The target is an acetyltransferase from Cyanobacteriota: MLDQQKRLCSPEEIEQAITELERYRERIVNDLFQSARRVDVPHKTAMANIGKNPEIMRIDAKIEALQAKQSQLR

The starting antibody Fv, with VH and VL each numbered sequentially: VH: EVQLVQSGAEVKKPGSSVKVSCKASGGFFELADISWVRQAPGQGLEWMGVIDLVEAKINYAQKFQGRVTITADESTSTAYMELSSLRSEDTAVYYCARESYRLYEDDPDYWGQGTLVTVSS VL: NFMLTQPHSVSESPGKTVTISCTRSSGSITGIFVQWYQQRPGSAPTTVIYENSKRPSGVPDRFSGSIDSSSNSASLTISGLKTEDEADYYCQSLDRKNNLLVFGGGTKLTVL

Modelled complex:
Amino acid sequence: MLDQQKRLCSPEEIEQAITELERYRERIVNDLFQSARRVDVPHKTAMANIGKNPEIMRIDAKIEALQAKQSQLR
Amino acid sequence: EVQLVQSGAEVKKPGSSVKVSCKASGGFFELADISWVRQAPGQGLEWMGVIDLVEAKINYAQKFQGRVTITADESTSTAYMELSSLRSEDTAVYYCARESYRLYEDDPDYWGQGTLVTVSS
Amino acid sequence: NFMLTQPHSVSESPGKTVTISCTRSSGSITGIFVQWYQQRPGSAPTTVIYENSKRPSGVPDRFSGSIDSSSNSASLTISGLKTEDEADYYCQSLDRKNNLLVFGGGTKLTVL
């Protein structure tokens, strides 16, 4: 492993970072949905609120930026 | 495992500037968010700003806008915080902190050891 | 943006339970994730609670976090208090609309 002397991400490492963010996103969505159920928020309202959640929006912006980096390596 | 090692303590005169470094090891630096947080003696934690290396964005706390500059050098995996026009109230311990991706419940945020900056007249 | 307000100090005897509050000034506490940090003198802060109620590995289960929408606050609860729990405690969250971290003012816990 050339970990400390190799500081640039490879395309595979970028793809892995996107995958990890997508798993994190899914966990956040599940947690937010379960919290909404505990206080009887209607399903549609809960999903709409999840889509506006600032943490979800941040994760999506990071995924988009990583996808742009990945396209530049082609 | 991520480690953050900061530059050593500094004594500065009022009106001067200070630049504190934060060298990261482990992980991929270009994937990091690096925040700067300070703590004056006997006071609470005060956020100063963040550099987001993925989105190439920098945000400053309003209190420090115009006096703080946060930069990074990806080739050395080092973030920098520079605070200008120093006053005695700027005497504090300055921390860098890296947000980890929370893919595992056991993965905490990482903090540097702190850098004491003393501004004395 | 919003502020997080904590009591300046709390104290309690060993073996007892203490609760430290963290009240959000505007907007709902349920719209953010709250972290709790412990800071002993001379040391950097360490995380004891993240995402409202989750504990990092190595943090004893006598540390717990909760959210109360009616008081618009988060709480850190420490049961079975030990003298080594004497520290400063900070709540923290993100104001994603303004892309900034928000810290509470900190609470000094004294174990008598």

Every structure here is modelled and every binding outcome is predicted from that modelling, with nothing measured.

## Mutant 1: VH D33W

The predicted effect of VH D33W on target engagement is a large reduction relative to the starting design. Asp33, in CDR-H1, forms salt bridges with target Arg58 and Lys62. Tryptophan removes that charge and adds a bulky ring, which probably explains why the mutant cannot be placed reliably on the target.

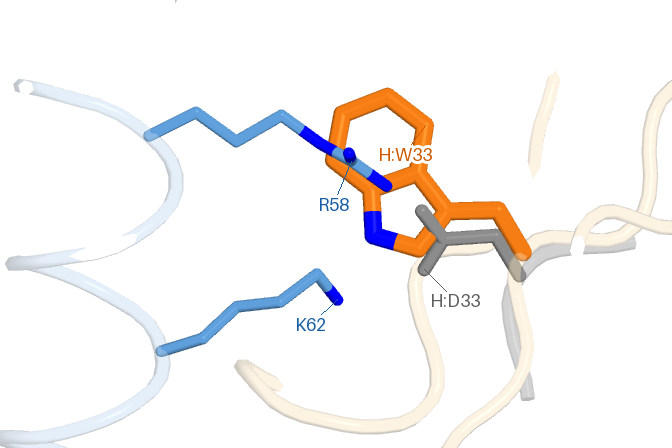
VH D33W laid onto the earlier pose, with the old side chain gray, the new one orange, and target Arg58 and Lys62 blue. Throughout, dashed lines are the polar contacts of just the one model drawn; the text counts only contacts that most of the models share.

## Mutant 2: VH E99W and VL F33W

The binder is changed by VH E99W and VL F33W, and predicted binding is impaired. Glu99 in CDR-H3 pairs with target Arg58, though it lies near the like-charged target Glu55, while Phe33 in CDR-L1 rests against target Ile28. With two tryptophans, no convincing pose emerges. Either ring could be too large, but their effects cannot be separated.

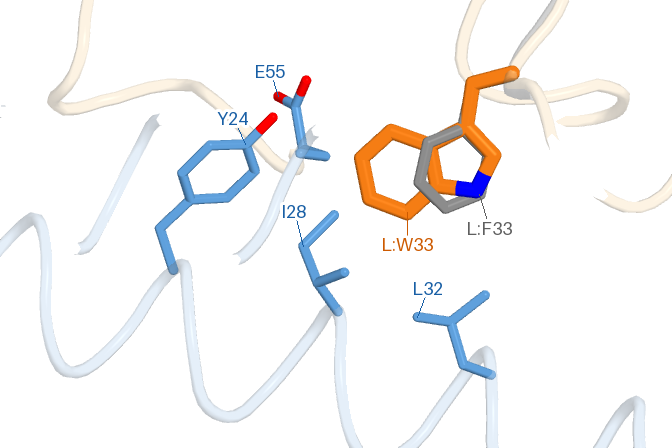
VL F33W laid onto the earlier pose, with target Tyr24, Ile28, Leu32 and Glu55.

## Mutant 3: VH L103I

The VH L103I mutant shows essentially unchanged predicted binding. Leu103 in CDR-H3 lies against target Tyr24, whereas isoleucine, which branches closer to the backbone, makes no consistent contact. That packing seems to contribute little here, and the starting design remains the running best.

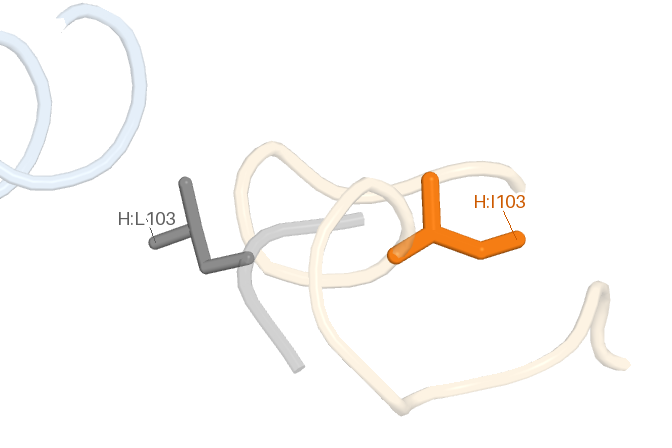
VH L103I, with the old binder laid onto the new pose and no target residue close enough to draw.

## Mutant 4: VL G31L

With VL G31L, modelled target engagement improves on the running best. Gly31 in CDR-L1 only grazes target Asn53, while leucine supplies a side chain that packs against target Asn49.

Elsewhere, the backbones of VH Ser25, Gly26 and Gly27 gain hydrogen bonds to target Gln5, and VH Phe28 leaves target Glu13. The benefit may therefore combine local packing with a shift in the overall fit. G31L is carried forward.

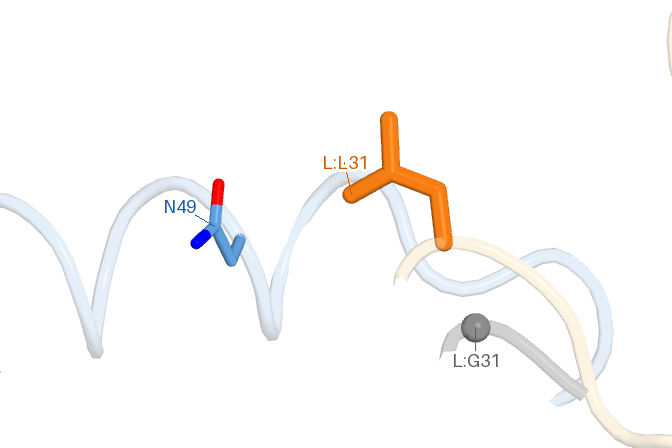
VL G31L beside target Asn49.

## Mutant 5: VL F33N

VL F33N goes into the binder, and a severe impairment of predicted binding follows. In the running best, Phe33 contacts target Ile28, Leu32, Asn53 and Glu55. With asparagine, the pose becomes uncertain. A small polar amide is probably a poor substitute for a ring covering two aliphatic side chains.

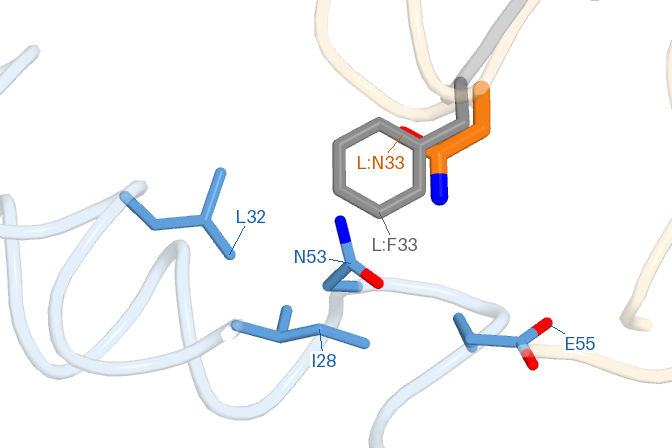
VL F33N laid onto the earlier pose, with target Ile28, Leu32, Asn53 and Glu55.

## Mutant 6: VH E55F

The VH E55F mutant is predicted to bind far more poorly. The CDR-H2 glutamate sits against target Ala61, and the phenylalanine version has no dependable pose. That modest contact does not explain so large a loss, although a rigid ring may fit badly where a flexible polar chain is tolerated.

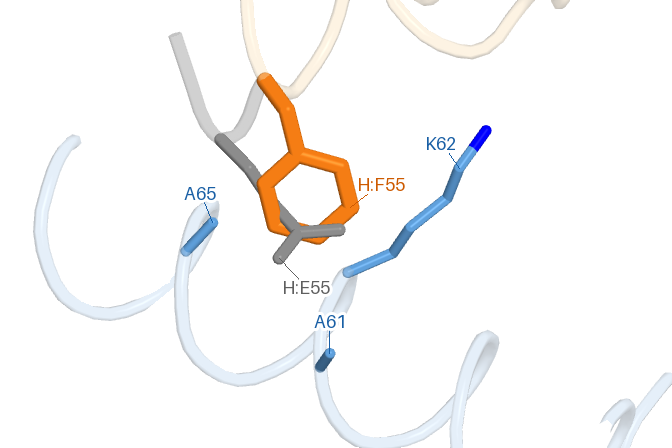
VH E55F with target Ala61, Lys62 and Ala65.

## Mutant 7: VH L31R

The computed effect of VH L31R on engagement is a steep drop from the running best. This CDR-H1 leucine touches target Leu21, and its backbone hydrogen-bonds to target Lys62. The arginine mutant finds no clear placement, plausibly because it puts a positive charge into a hydrophobic contact close to a lysine.

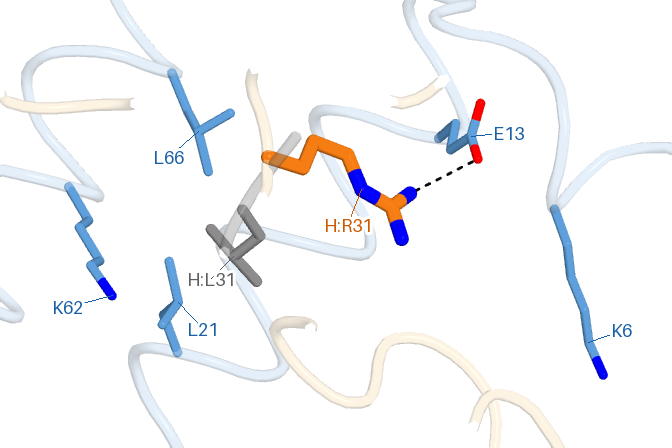
VH L31R with target Lys6, Glu13, Leu21, Lys62 and Leu66.

## Mutant 8: VL E51D

Changing the binder by VL E51D impairs predicted binding. Glu51 in CDR-L2 forms a salt bridge with target Arg27, despite the nearby target Asp31. Aspartate, one methylene shorter, loses the bridge and only brushes target Tyr24 and Ile28, suggesting that reach matters.

The backbone bonds from VH residues 25 to 27 to target Gln5 also disappear. New contacts from VH Ser75 to target Lys6 and from the VL Leu31 backbone to target Asn53 apparently do not compensate.

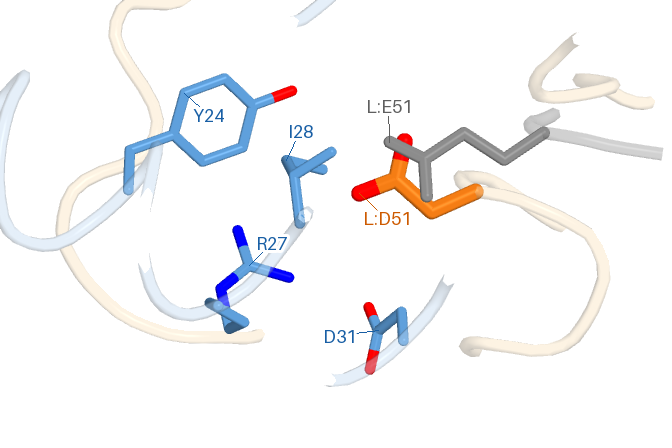
VL E51D with target Tyr24, Arg27, Ile28 and Asp31.

## Mutant 9: VH F29T

The VH F29T mutant shows much poorer modelled binding. Phe29 in CDR-H1 leans on target Gln5, and with threonine the complex is poorly defined. The ring may also support the shape of its own loop, since the target contact alone hardly accounts for the drop.

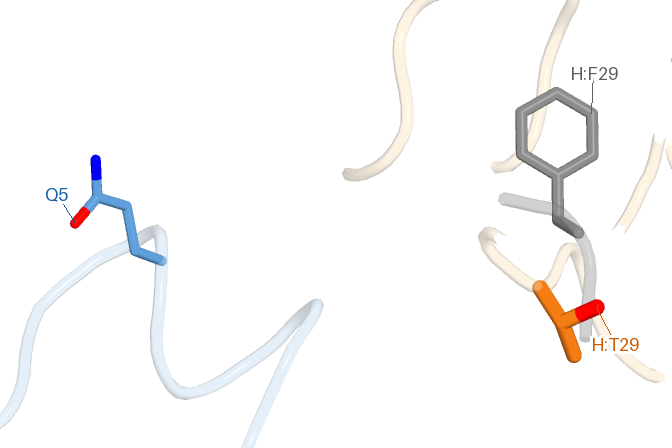
VH F29T beside target Gln5.

## Mutant 10: VH F28W

VH F28W improves predicted engagement relative to the running best. In CDR-H1, both rings contact target Lys6, Arg7 and Leu8 in a loop and Gln16, Ala17 and Glu20 in a helix. The larger indole probably fills this same site more completely. VH Glu30 also gains a hydrogen bond to the backbone of target Leu8. F28W joins VL G31L in the running best.

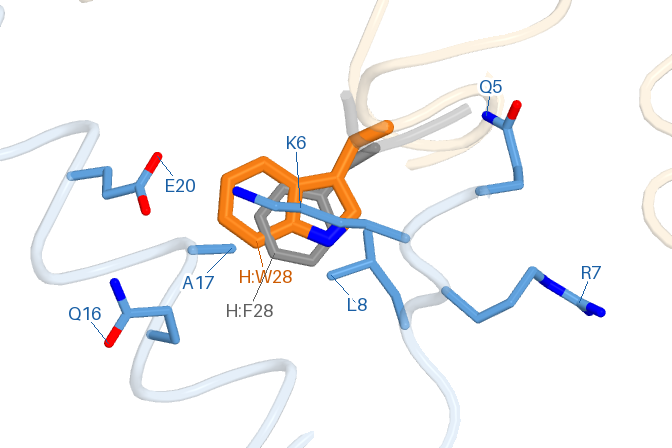
VH F28W with target Gln5 through Leu8, Gln16, Ala17 and Glu20.

## Mutant 11: VL E51D on the VH Trp28 background

The binder again receives VL E51D, and predicted binding is heavily impaired. Aspartate loses the salt bridge to target Arg27 but stays near target Asp31, so it seems to keep the repulsion without the attraction. VL Leu94 also loses contact with target Pro54, and VL Arg96 comes close to the like-charged target Arg58, which may add to the cost.

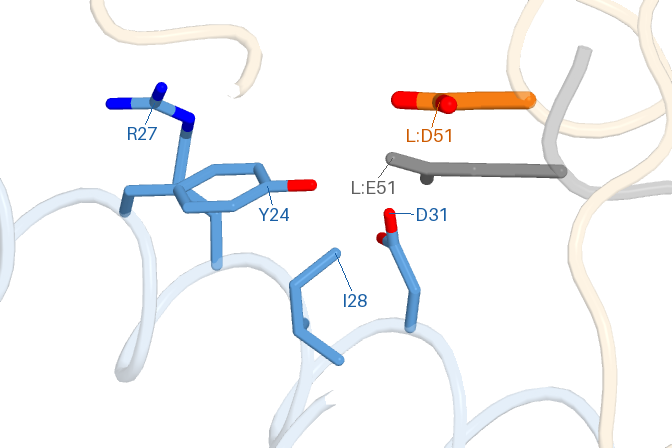
VL E51D among target Tyr24, Arg27, Ile28 and Asp31.

## Mutant 12: VL L94W

The VL L94W mutant shows about the same predicted binding. Leu94 in CDR-L3 meets target Pro54 and Arg58, while tryptophan holds no lasting contact. VL Arg96 gains a salt bridge to target Glu55 but also approaches target Arg58, and VL Leu31 and Phe33 lose some packing. These shifts may roughly cancel, and Leu94 stays.

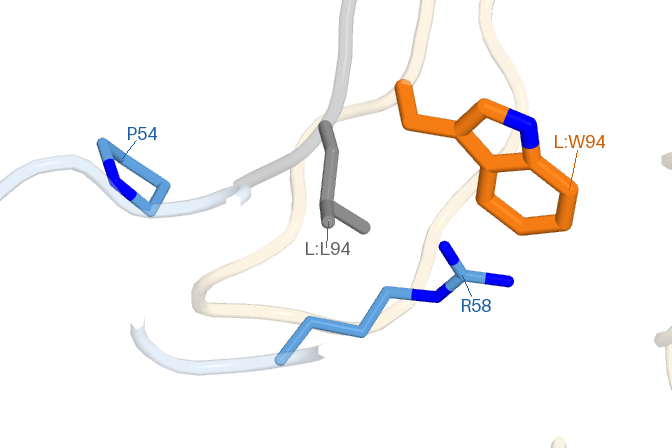
VL L94W with target Pro54 and Arg58.

## Mutant 13: VH W28F and VH E55V

Together, VH W28F and E55V greatly reduce computed engagement relative to the running best. Phe28 keeps target Lys6, Leu8 and Ala17 but gives up Arg7, Gln16 and Glu20. Val55 retains the contact with target Ala61 and adds Lys62. Elsewhere, the salt bridge from VH Glu30 to target Arg7 is lost.

Undoing the favorable F28W probably accounts for some of the decline. Valine is not tested alone, so its share is unclear.

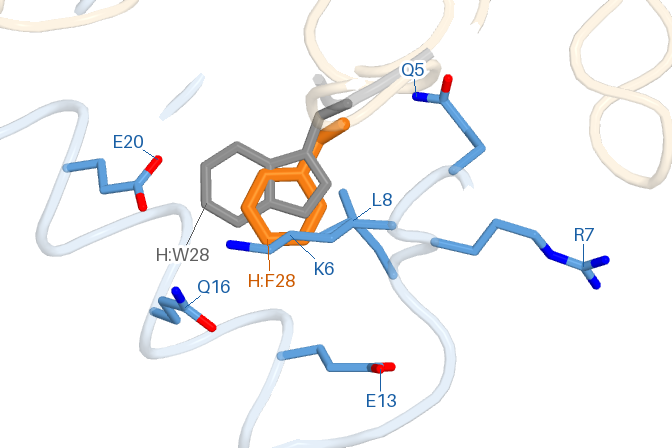
VH W28F with target Gln5 through Leu8, Glu13, Gln16 and Glu20.

## Mutant 14: VL L94A

The binder is changed by VL L94A, with no net effect on predicted binding. Alanine gives up the contacts with target Pro54 and Arg58, while VH Tyr101 gains packing and a hydrogen bond at that arginine, perhaps compensating. With both a larger and a smaller residue tolerated, VL position 94 looks permissive. The running best keeps leucine.

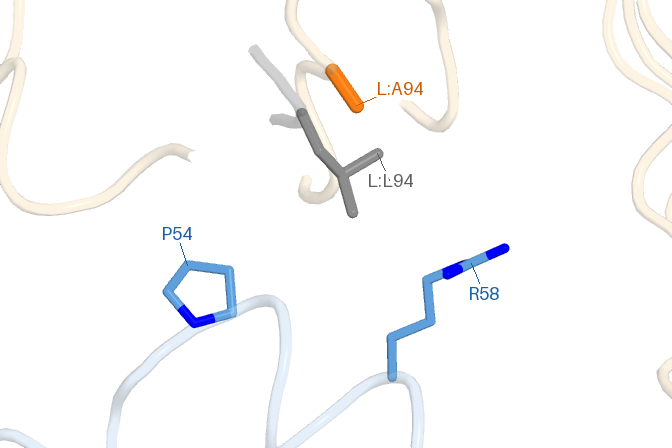
VL L94A with target Pro54 and Arg58.

## Mutant 15: VH G27L and VH E99R

The mutant carrying VH G27L and E99R shows better predicted binding. In CDR-H3, Glu99 bridges to target Arg58 at the price of sitting near target Glu55. Arg99 instead pairs with that glutamate, turning a repulsion into an attraction. Along the same loop, Tyr101 gains a hydrogen bond to target Glu55 and packing against target Ile59, and Arg102 gains a salt bridge to target Glu20.

In CDR-H1, Gly27 makes backbone hydrogen bonds to target Gln5 and Lys6, which Leu27 scarcely reaches, and Trp28 loses contact with target Arg7. The new contacts cluster in CDR-H3, but neither mutation is tested alone, so the credit belongs to the pair. Both are carried forward.

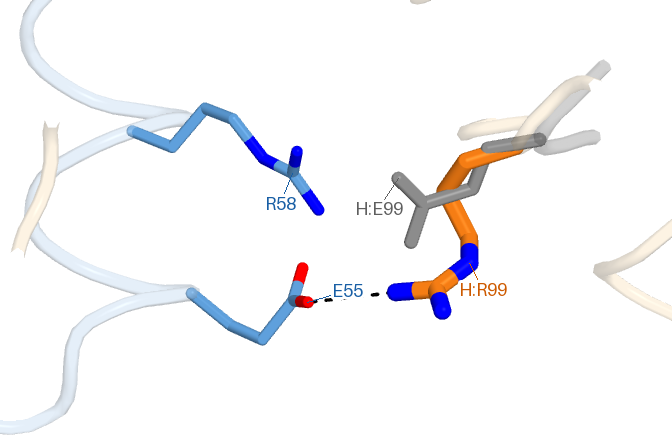
VH E99R with target Glu55 and Arg58.

## Mutant 16: VH A32W

The predicted effect of VH A32W is reduced engagement relative to the running best. Alanine and tryptophan alike make only glancing contact with target Lys62 from this CDR-H1 position. Some contacts appear elsewhere, including a salt bridge from VH Glu55 to that lysine, but VH Tyr101, Arg102 and Leu103 lose their respective contacts with target Glu55, Glu20 and Arg27. The added bulk may be displacing CDR-H3.

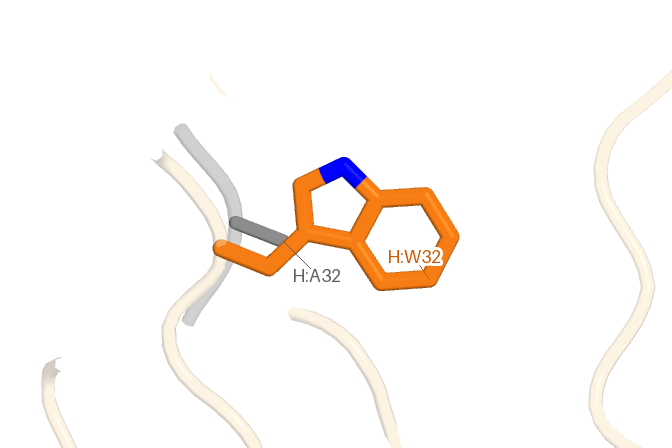
VH A32W, with no target residue near enough to draw.

## Mutant 17: VH W28L and VH R99Q

The binder takes VH W28L and R99Q, and predicted binding falls sharply. Leu28 holds none of tryptophan's contacts with target Lys6, Leu8, Gln16, Ala17 and Glu20. Neutral Gln99 loses the salt bridge to target Glu55 and only skims Arg58, while VH Tyr101 lets go of target Glu55 and Ile59. Lost aromatic surface and lost charge could both contribute.

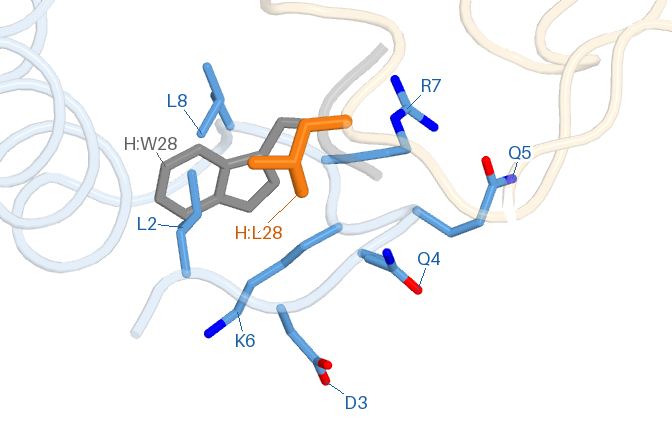
VH W28L with the target stretch from Leu2 to Leu8.

## Mutant 18: VH L31R on the VH Leu27, Trp28 and Arg99 background

This VH L31R mutant shows far poorer predicted binding. VH Leu31 now nestles against target Leu8 and Ala17, still with its backbone bond to target Lys62. Arginine again leaves the pose unresolved. The same result on two backgrounds suggests that this hydrophobic site cannot accommodate a long, charged side chain.

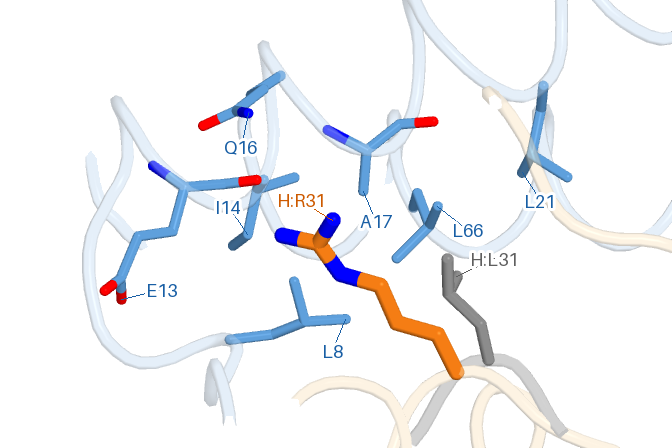
VH L31R laid onto the earlier pose, with target residues including Leu8, Ala17, Leu21 and Leu66.

## What this target wants from a binder

The overall best is mutant 15, which carries VH G27L, F28W and E99R together with VL G31L. It is predicted to bind far better than the start, with moderate confidence in the modelled interface.

Its sequence is: VH: EVQLVQSGAEVKKPGSSVKVSCKASGLWFELADISWVRQAPGQGLEWMGVIDLVEAKINYAQKFQGRVTITADESTSTAYMELSSLRSEDTAVYYCARRSYRLYEDDPDYWGQGTLVTVSS VL: NFMLTQPHSVSESPGKTVTISCTRSSGSITLIFVQWYQQRPGSAPTTVIYENSKRPSGVPDRFSGSIDSSSNSASLTISGLKTEDEADYYCQSLDRKNNLLVFGGGTKLTVL

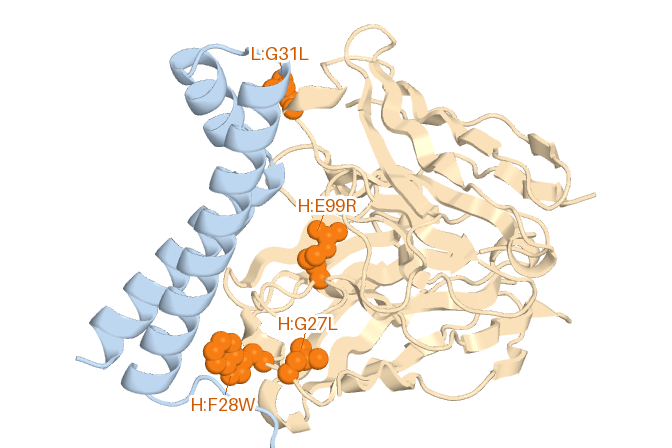
The final complex, with the target pale blue, the binder pale orange and side chains that differ from the start as orange spheres.

For packing, the predictions favor tryptophan at VH 28, spanning the target's loop and helix, and leucine at VH 31 against target Leu8 and Ala17. On the light chain, they favor phenylalanine at VL 33 over target Ile28 and Leu32, and leucine at VL 31 reaching target Asn49.

They also favor matching the target's charges locally. VH Asp33 pairs with target Arg58 and Lys62, and VL Glu51 appears to need its full length to reach target Arg27. VH Arg99, favored in combination with VH Leu27, pairs with target Glu55. VH Asp52, VH Arg102 and VL Lys54 add salt bridges, and VH Tyr101 packs broadly, though no mutant tests these positions.

The predictions argue against arginine at VH 31, small polar residues at VH 29 or VL 33, aspartate at VL 51, and bulky aromatics at VH 32, 33 or 55. VL 94 and VH 103 tolerate the replacements tried, with no clear gain in predicted binding.